The surface that the nanobody covered on its target, a RAMA domain-containing protein from Alphaproteobacteria, had three main parts: a helix near the C-terminus bearing both arginines and hydrophobic side chains, a patch around a histidine and a tryptophan, and the N-terminal segment. All structures and outcomes here were computed rather than measured, so every effect on binding is a prediction.

Target sequence: MLRPGEVLTSVNGKAAKVRADGTLVADGVNGSIHQVGAALEGAPSCNGWTYWCFRRDGRVVPIDVLRQQLRAEMAERPG

Starting nanobody: QVQLQESGGGLVQAGGSLRLSCAASGRTDSIYEMAWFRQTPGKEREFVAAIDWDGGYTLYADSVKGRLTISRGNAKNTVSLQMNVLKPDDTAVYYCAAVSEGLVKPSYYWGQGTQVTVSS

Numbering runs sequentially along each chain and follows no antibody scheme. Initially, the binder's framework and part of CDR3 lay against target Leu70, Arg71 and Met74, while Glu33 of CDR1 paired with target Arg67. CDR2 faced the target's His34 and Trp49, and CDR3 reached its Leu2 and Pro4. Each step swapped binder residues in the parent sequence, the best design up to then, and was judged against it.

## Step 1: Position 102

Asparagine in place of Gly102 was predicted to be neutral. The CDR3 glycine had no stable contact, whereas asparagine lay against target Asp21 and Gly22 and hydrogen-bonded to the Asp21 backbone. Binder Glu33 also gained a salt bridge to target Arg71. These additions brought no evident benefit, and the parent sequence was kept.

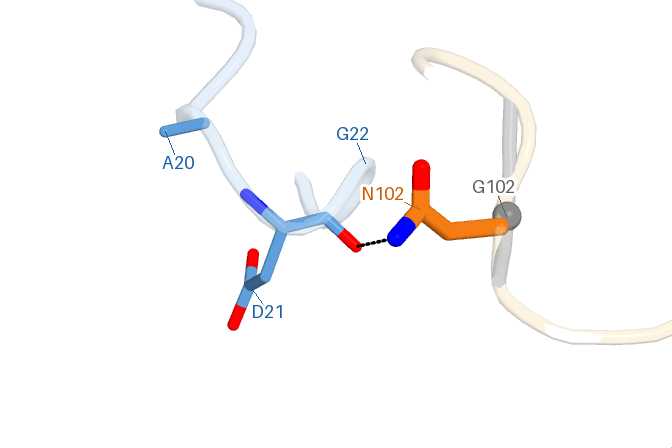
Asparagine (orange) in place of Gly102 (gray), beside target Ala20, Asp21 and Gly22 (blue). Dashes in these pictures mark polar contacts in a single prediction; the text counts only contacts that most of the models share.

## Step 2: Positions 57 and 59

With histidine in place of Tyr57 and proline in place of Leu59, predicted affinity hardly changed. In CDR2, tyrosine had rested on target His34, Cys46 and Asn47, hydrogen-bonding to the backbone of the last two; histidine touched only Asn47. Proline merely grazed target Arg67 and Arg71, the second of which leucine had packed against. The salt bridge from binder Glu33 to Arg71 reappeared and may have offset these losses. Neither swap was kept.

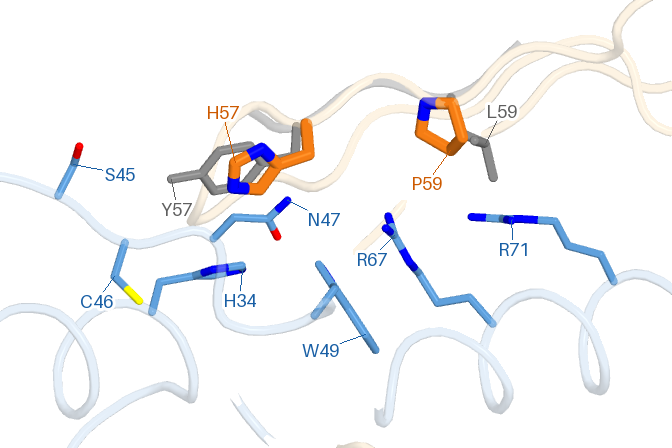
Histidine at 57 and proline at 59, with target His34, Cys46, Asn47, Arg67 and Arg71.

## Step 3: Positions 54 and 57

Asparagine in place of Asp54, together with leucine in place of Tyr57, was predicted to bind worse. Aspartate had hydrogen-bonded to target Ser32 and touched His34, but asparagine held neither contact, and leucine reached only target Asn47. Binder Glu33 again gained target Arg71. Losing the charge, the ring or both could have been responsible, and the pair was discarded.

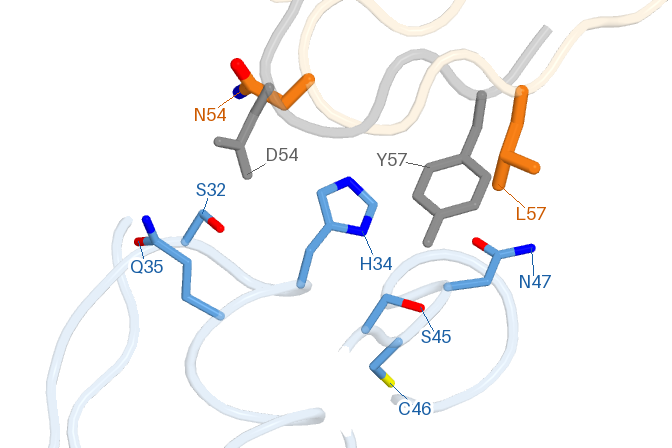
Asparagine at 54 and leucine at 57, near target Ser32, His34, Cys46 and Asn47.

## Step 4: Position 108

Arginine in place of Tyr108 left predicted affinity about level. Like the CDR3 tyrosine, it lay across target Leu70 and Met74, and it added a salt bridge to target Glu73. Exposed ion pairs compete with water and often contribute little, which may explain the result. Tyrosine stayed.

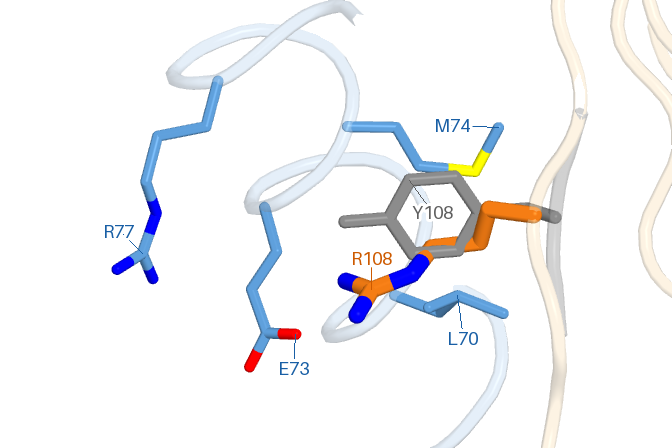
Arginine at 108, beside target Leu70, Glu73, Met74 and Arg77.

## Step 5: Position 59

Proline in place of Leu59, this time alone, was predicted to be neutral. Contact with target Arg71 dwindled, while binder Glu33 formed a salt bridge to that arginine. Leucine's packing there seemed dispensable, but the parent sequence stood.

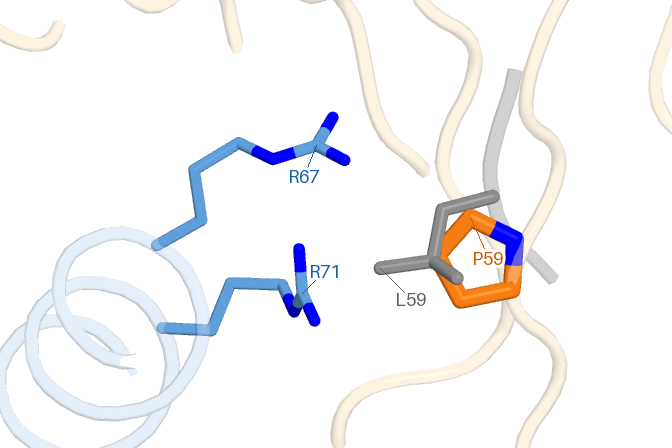
Proline at 59, with target Arg67 and Arg71.

## Step 6: Positions 54 and 104

Predicted affinity increased with glutamate in place of Asp54 and leucine in place of Val104. Glutamate preserved the charge, the hydrogen bond to target Ser32 and the contact with His34. Valine had touched target Leu2 and Pro4; the longer leucine also reached Arg3, Ala20 and Gly22. Elsewhere, binder Asp52 settled against target His34, and binder Tyr108 hydrogen-bonded to the target's Arg77 backbone. Fuller packing at 104 is a plausible cause, although neither swap was tested alone. Both entered the parent sequence.

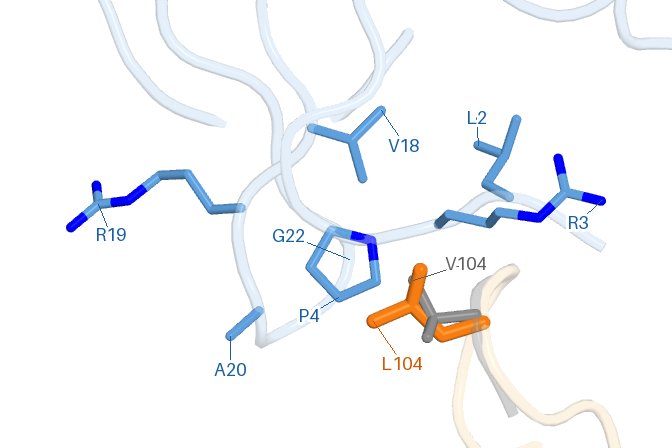
Leucine at 104, among target Leu2, Arg3, Pro4, Ala20 and Gly22.

## Step 7: Position 33

Alanine in place of Glu33 was predicted to be strongly deleterious, and no reliable complex could be modelled. Alanine cannot form the salt bridge that glutamate had made with target Arg67, which suggests that this charge helped anchor the binder on the basic helix. Glutamate was retained.

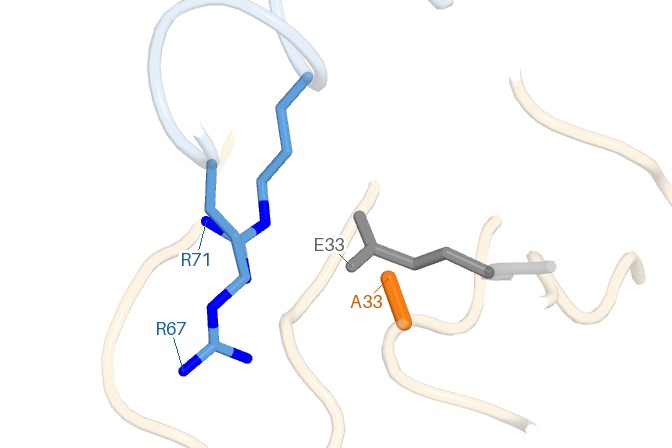
Alanine at 33, with target Arg67 and Arg71.

## Step 8: Positions 52 and 104

Phenylalanine in place of Asp52, combined with arginine in place of Leu104, was predicted to bind far worse and was dropped. The model gave no trustworthy placement. Phenylalanine could not reproduce aspartate's hydrogen bonds to target His34 and Trp49, and arginine brought a charge to the largely nonpolar site around target Leu2 and Pro4. Either might have sufficed.

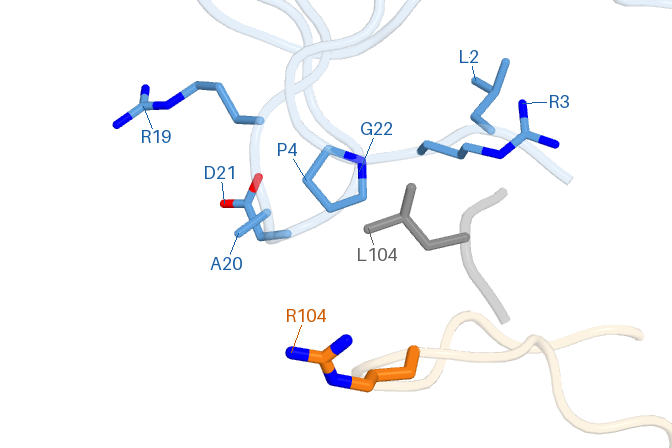
Arginine at 104, laid onto the parent's pose, near target Leu2, Arg3, Pro4 and Ala20.

## Step 9: Position 57

Isoleucine in place of Tyr57 sharply decreased predicted affinity. Only the packing on target Asn47 survived. Binder Glu54 left target His34 and gained a hydrogen bond to Gln35, while binder Tyr108 lost its bond to target Arg77. Histidine had lost the same direct contacts without penalty in step 2, so a flat ring may matter in itself, though that variant differed elsewhere too. Tyrosine remained.

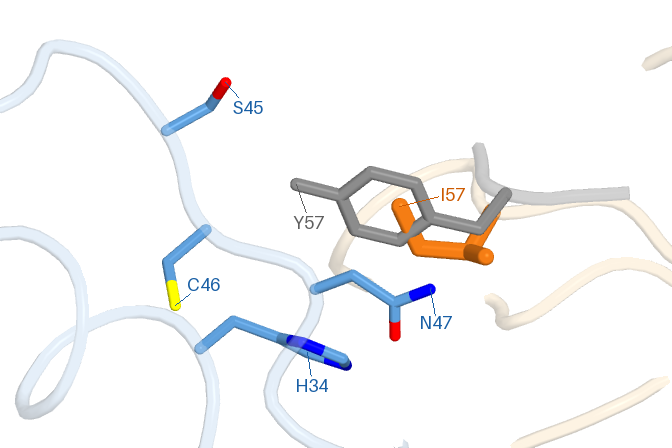
Isoleucine at 57, with target His34, Ser45, Cys46 and Asn47.

## Step 10: Position 103

With asparagine in place of Leu103, the design was predicted to bind much worse. Leucine had nestled against target Leu2, Ile33 and Trp49, whereas asparagine made no lasting contact. Binder Asp52, Leu104 and Tyr108 each lost a contact too. A polar amide was probably a poor match for this hydrophobic patch, and the swap was rejected.

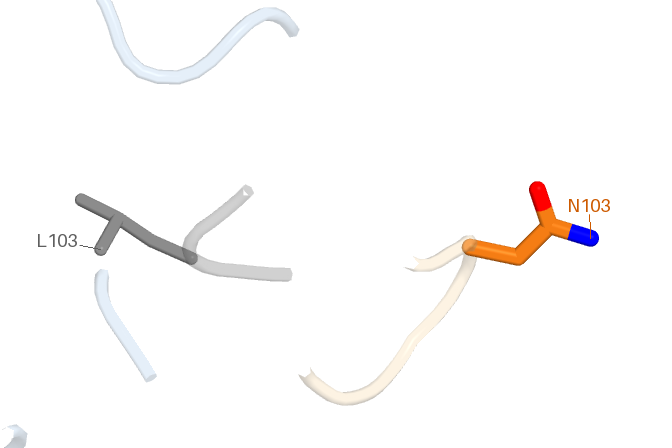
Asparagine at 103, with the old binder laid onto the new pose and no target residue near enough to draw.

## Step 11: Positions 104 and 108

Lysine in place of Leu104 and phenylalanine in place of Tyr108 were together predicted to be highly deleterious, leaving the binder's position uncertain. As in step 8, a positive charge replaced the leucine beside target Pro4 and Arg3. Phenylalanine, however, also lacked the hydroxyl available for bonding to target Arg77, so the cause could not be assigned. Neither was carried forward.

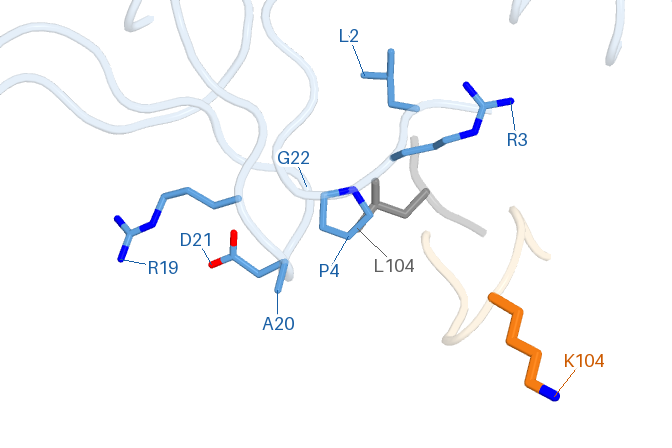
Lysine at 104, laid onto the parent's pose, near target Leu2, Arg3, Pro4 and Ala20.

## Step 12: Position 57

Predicted affinity fell steeply with threonine in place of Tyr57. The short side chain gave up target His34 and Cys46 and only brushed Asn47, and binder Asp52 lost its hydrogen bonds to target His34 and Trp49. The ring may therefore have supported neighbouring CDR2 contacts as well as its own. The parent sequence was unchanged.

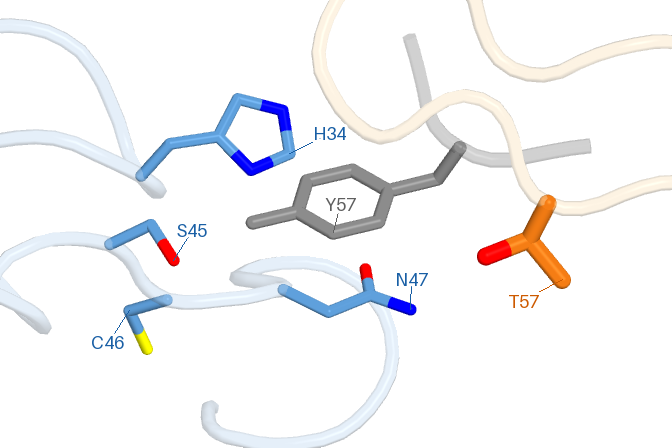
Threonine at 57, with target His34, Ser45, Cys46 and Asn47.

## Step 13: Position 55

Proline in place of Gly55 was predicted to bind far worse and was set aside. It pressed on target His34, which glycine had scarcely touched, but binder Asp52 and Glu54 both lost their packing there, and Glu54 its hydrogen bond to target Ser32. Proline's restricted backbone probably distorted the CDR2 turn.

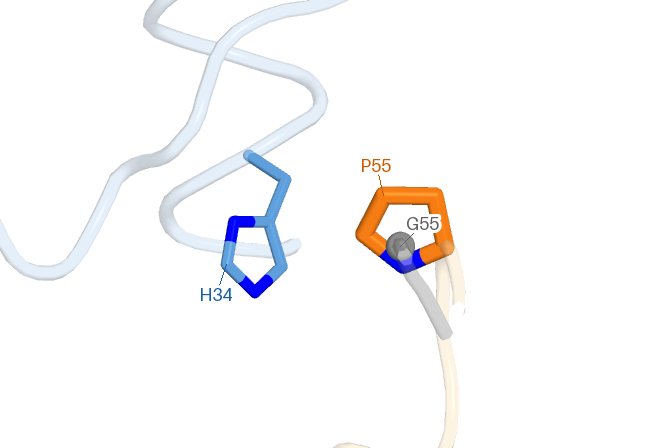
Proline at 55, next to target His34.

## Step 14: Position 103

Isoleucine in place of Leu103 was predicted to be beneficial and joined the parent sequence. It kept the hydrophobic contacts with target Leu2 and Trp49 but no longer reached Ile33. The contacts do not explain the gain; the β-branched side chain may have steadied the loop.

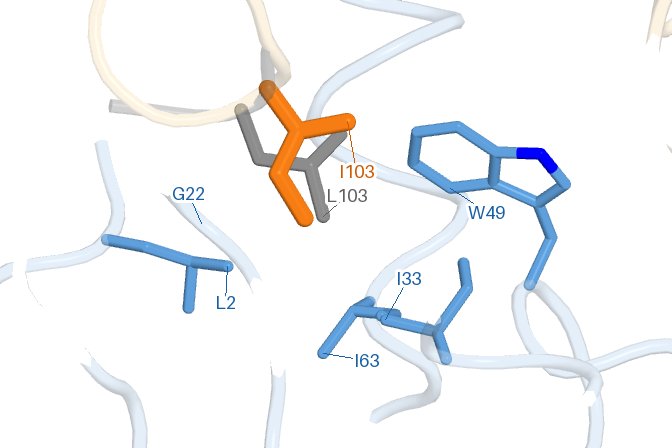
Isoleucine at 103, with target Leu2, Gly22, Ile33, Trp49 and Ile63.

## Step 15: Positions 52 and 59

A large decrease in predicted affinity followed from asparagine in place of Asp52 and tyrosine in place of Leu59. No dependable binding arrangement emerged. Asparagine removed the charge that had faced target His34 and Trp49, while tyrosine added bulk where leucine had only skimmed target Arg71. Their effects could not be separated, and both were discarded.

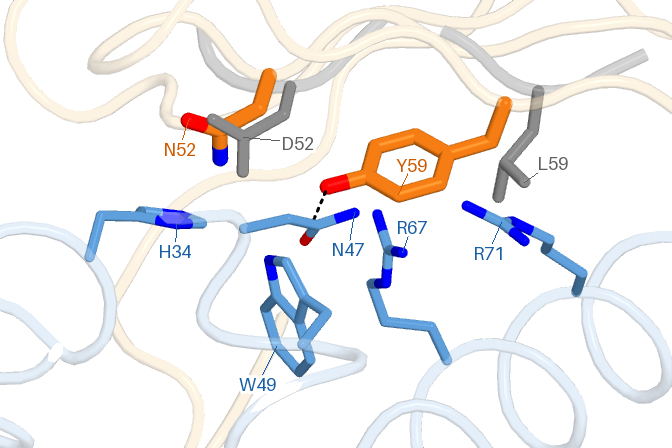
Asparagine at 52 and tyrosine at 59, with target His34, Asn47, Trp49, Arg67 and Arg71.

## Step 16: Positions 59 and 106

Valine in place of both Leu59 and Pro106 was predicted to be neutral. Position 59 stayed marginal to the target's arginines, and Val106 in CDR3 added target Met1 to proline's contact with Leu70. Binder Glu33 gained target Arg71, while binder Ile103 gained target Gly22 and a backbone hydrogen bond to Leu2. Both positions appeared to tolerate a small nonpolar residue, but the pair was not adopted.

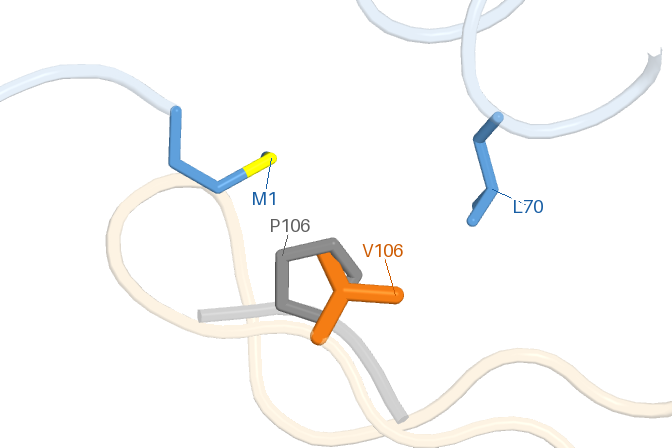
Valine at 106, beside target Met1 and Leu70.

## Step 17: Position 102

Asparagine in place of Gly102, now in the updated parent sequence, increased predicted affinity and was kept. It again touched target Asp21 and Gly22 where glycine had made no stable contact, though without the earlier hydrogen bond, and binder Ile103 now reached Gly22 too. The contrast with step 1 suggests that its value depended on the intervening swaps, perhaps those at 103 and 104.

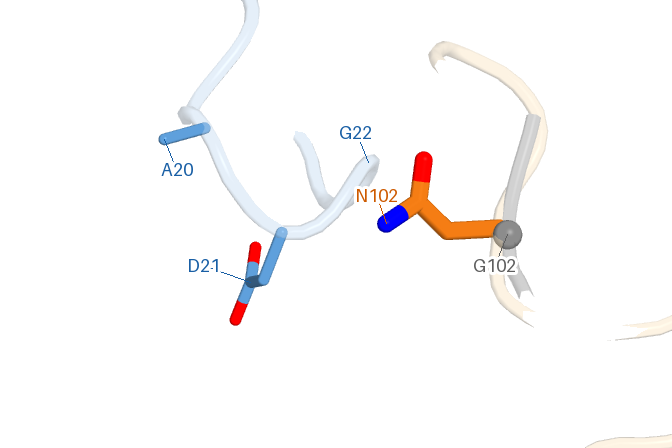
Asparagine at 102, beside target Ala20, Asp21 and Gly22.

## Step 18: Position 108

In this background, arginine in place of Tyr108 was predicted to bind worse. It still covered target Leu70 and Met74, but the salt bridge to Glu73 seen in step 4 was absent, possibly leaving the charge uncompensated. New contacts from binder Arg45 and Trp110 to target Ala75 and Pro78, respectively, did not make up the difference. Tyrosine was retained.

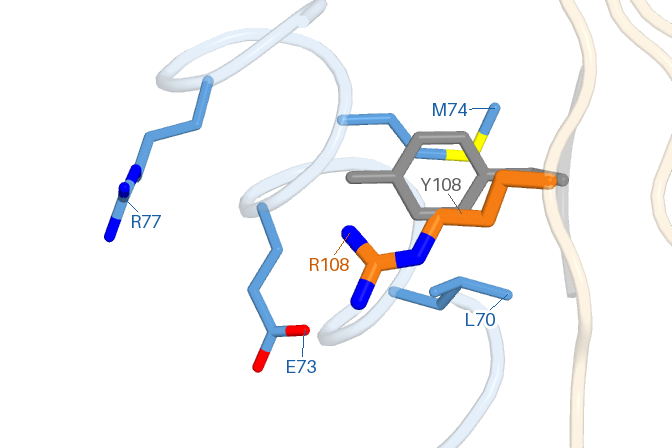
Arginine at 108, with target Leu70, Glu73, Met74 and Arg77.

## Step 19: Position 52

Glutamate in place of Asp52 was predicted to be deleterious and was not kept. It preserved the hydrogen bonds to target His34 and Trp49, but binder Tyr32 lost its packing on Trp49. The extra methylene may have crowded a site suited to the shorter acid.

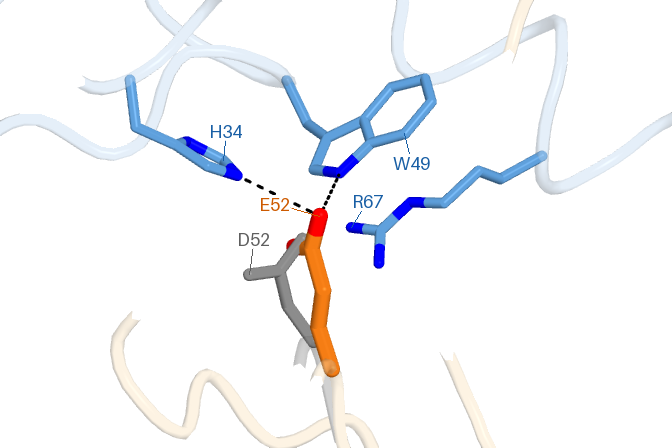
Glutamate at 52, with target His34, Trp49 and Arg67.

## The resulting design

The best design came from step 17 and carried Glu54, Asn102, Ile103 and Leu104. It was predicted to bind far better than the starting nanobody, with a confidently modelled interface.

Final sequence: QVQLQESGGGLVQAGGSLRLSCAASGRTDSIYEMAWFRQTPGKEREFVAAIDWEGGYTLYADSVKGRLTISRGNAKNTVSLQMNVLKPDDTAVYYCAAVSENILKPSYYWGQGTQVTVSS

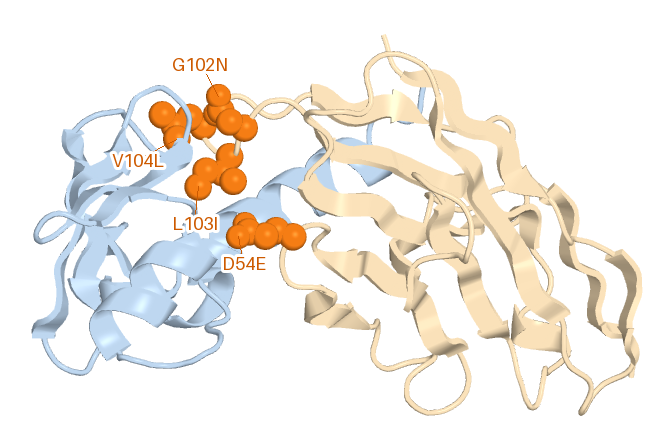
The whole final complex, with the target pale blue, the binder pale orange and the side chains that differ from the start as orange spheres.

Against the target's C-terminal helix, the predictions favored an acid at binder position 33 to pair with Arg67, and tyrosine at 108 over Leu70 and Met74. Binder Phe37, Phe47 and Trp110 also covered this region but were never varied. Around target His34, they favored the short aspartate at 52, an acid at 54, glycine at 55 and an aromatic ring at 57. Near target Leu2, they favored hydrophobic side chains, namely isoleucine at 103 and leucine at 104, with asparagine beside them at 102. Positions 59 and 106 seemed more permissive.

The predictions argued against removing the charge at 33, lengthening the acid at 52, placing proline at 55, using isoleucine or threonine at 57, or putting a polar amide at 103. Positive charge at 104 and loss of the acid at 52 also looked unfavorable, although these were tested only alongside other swaps.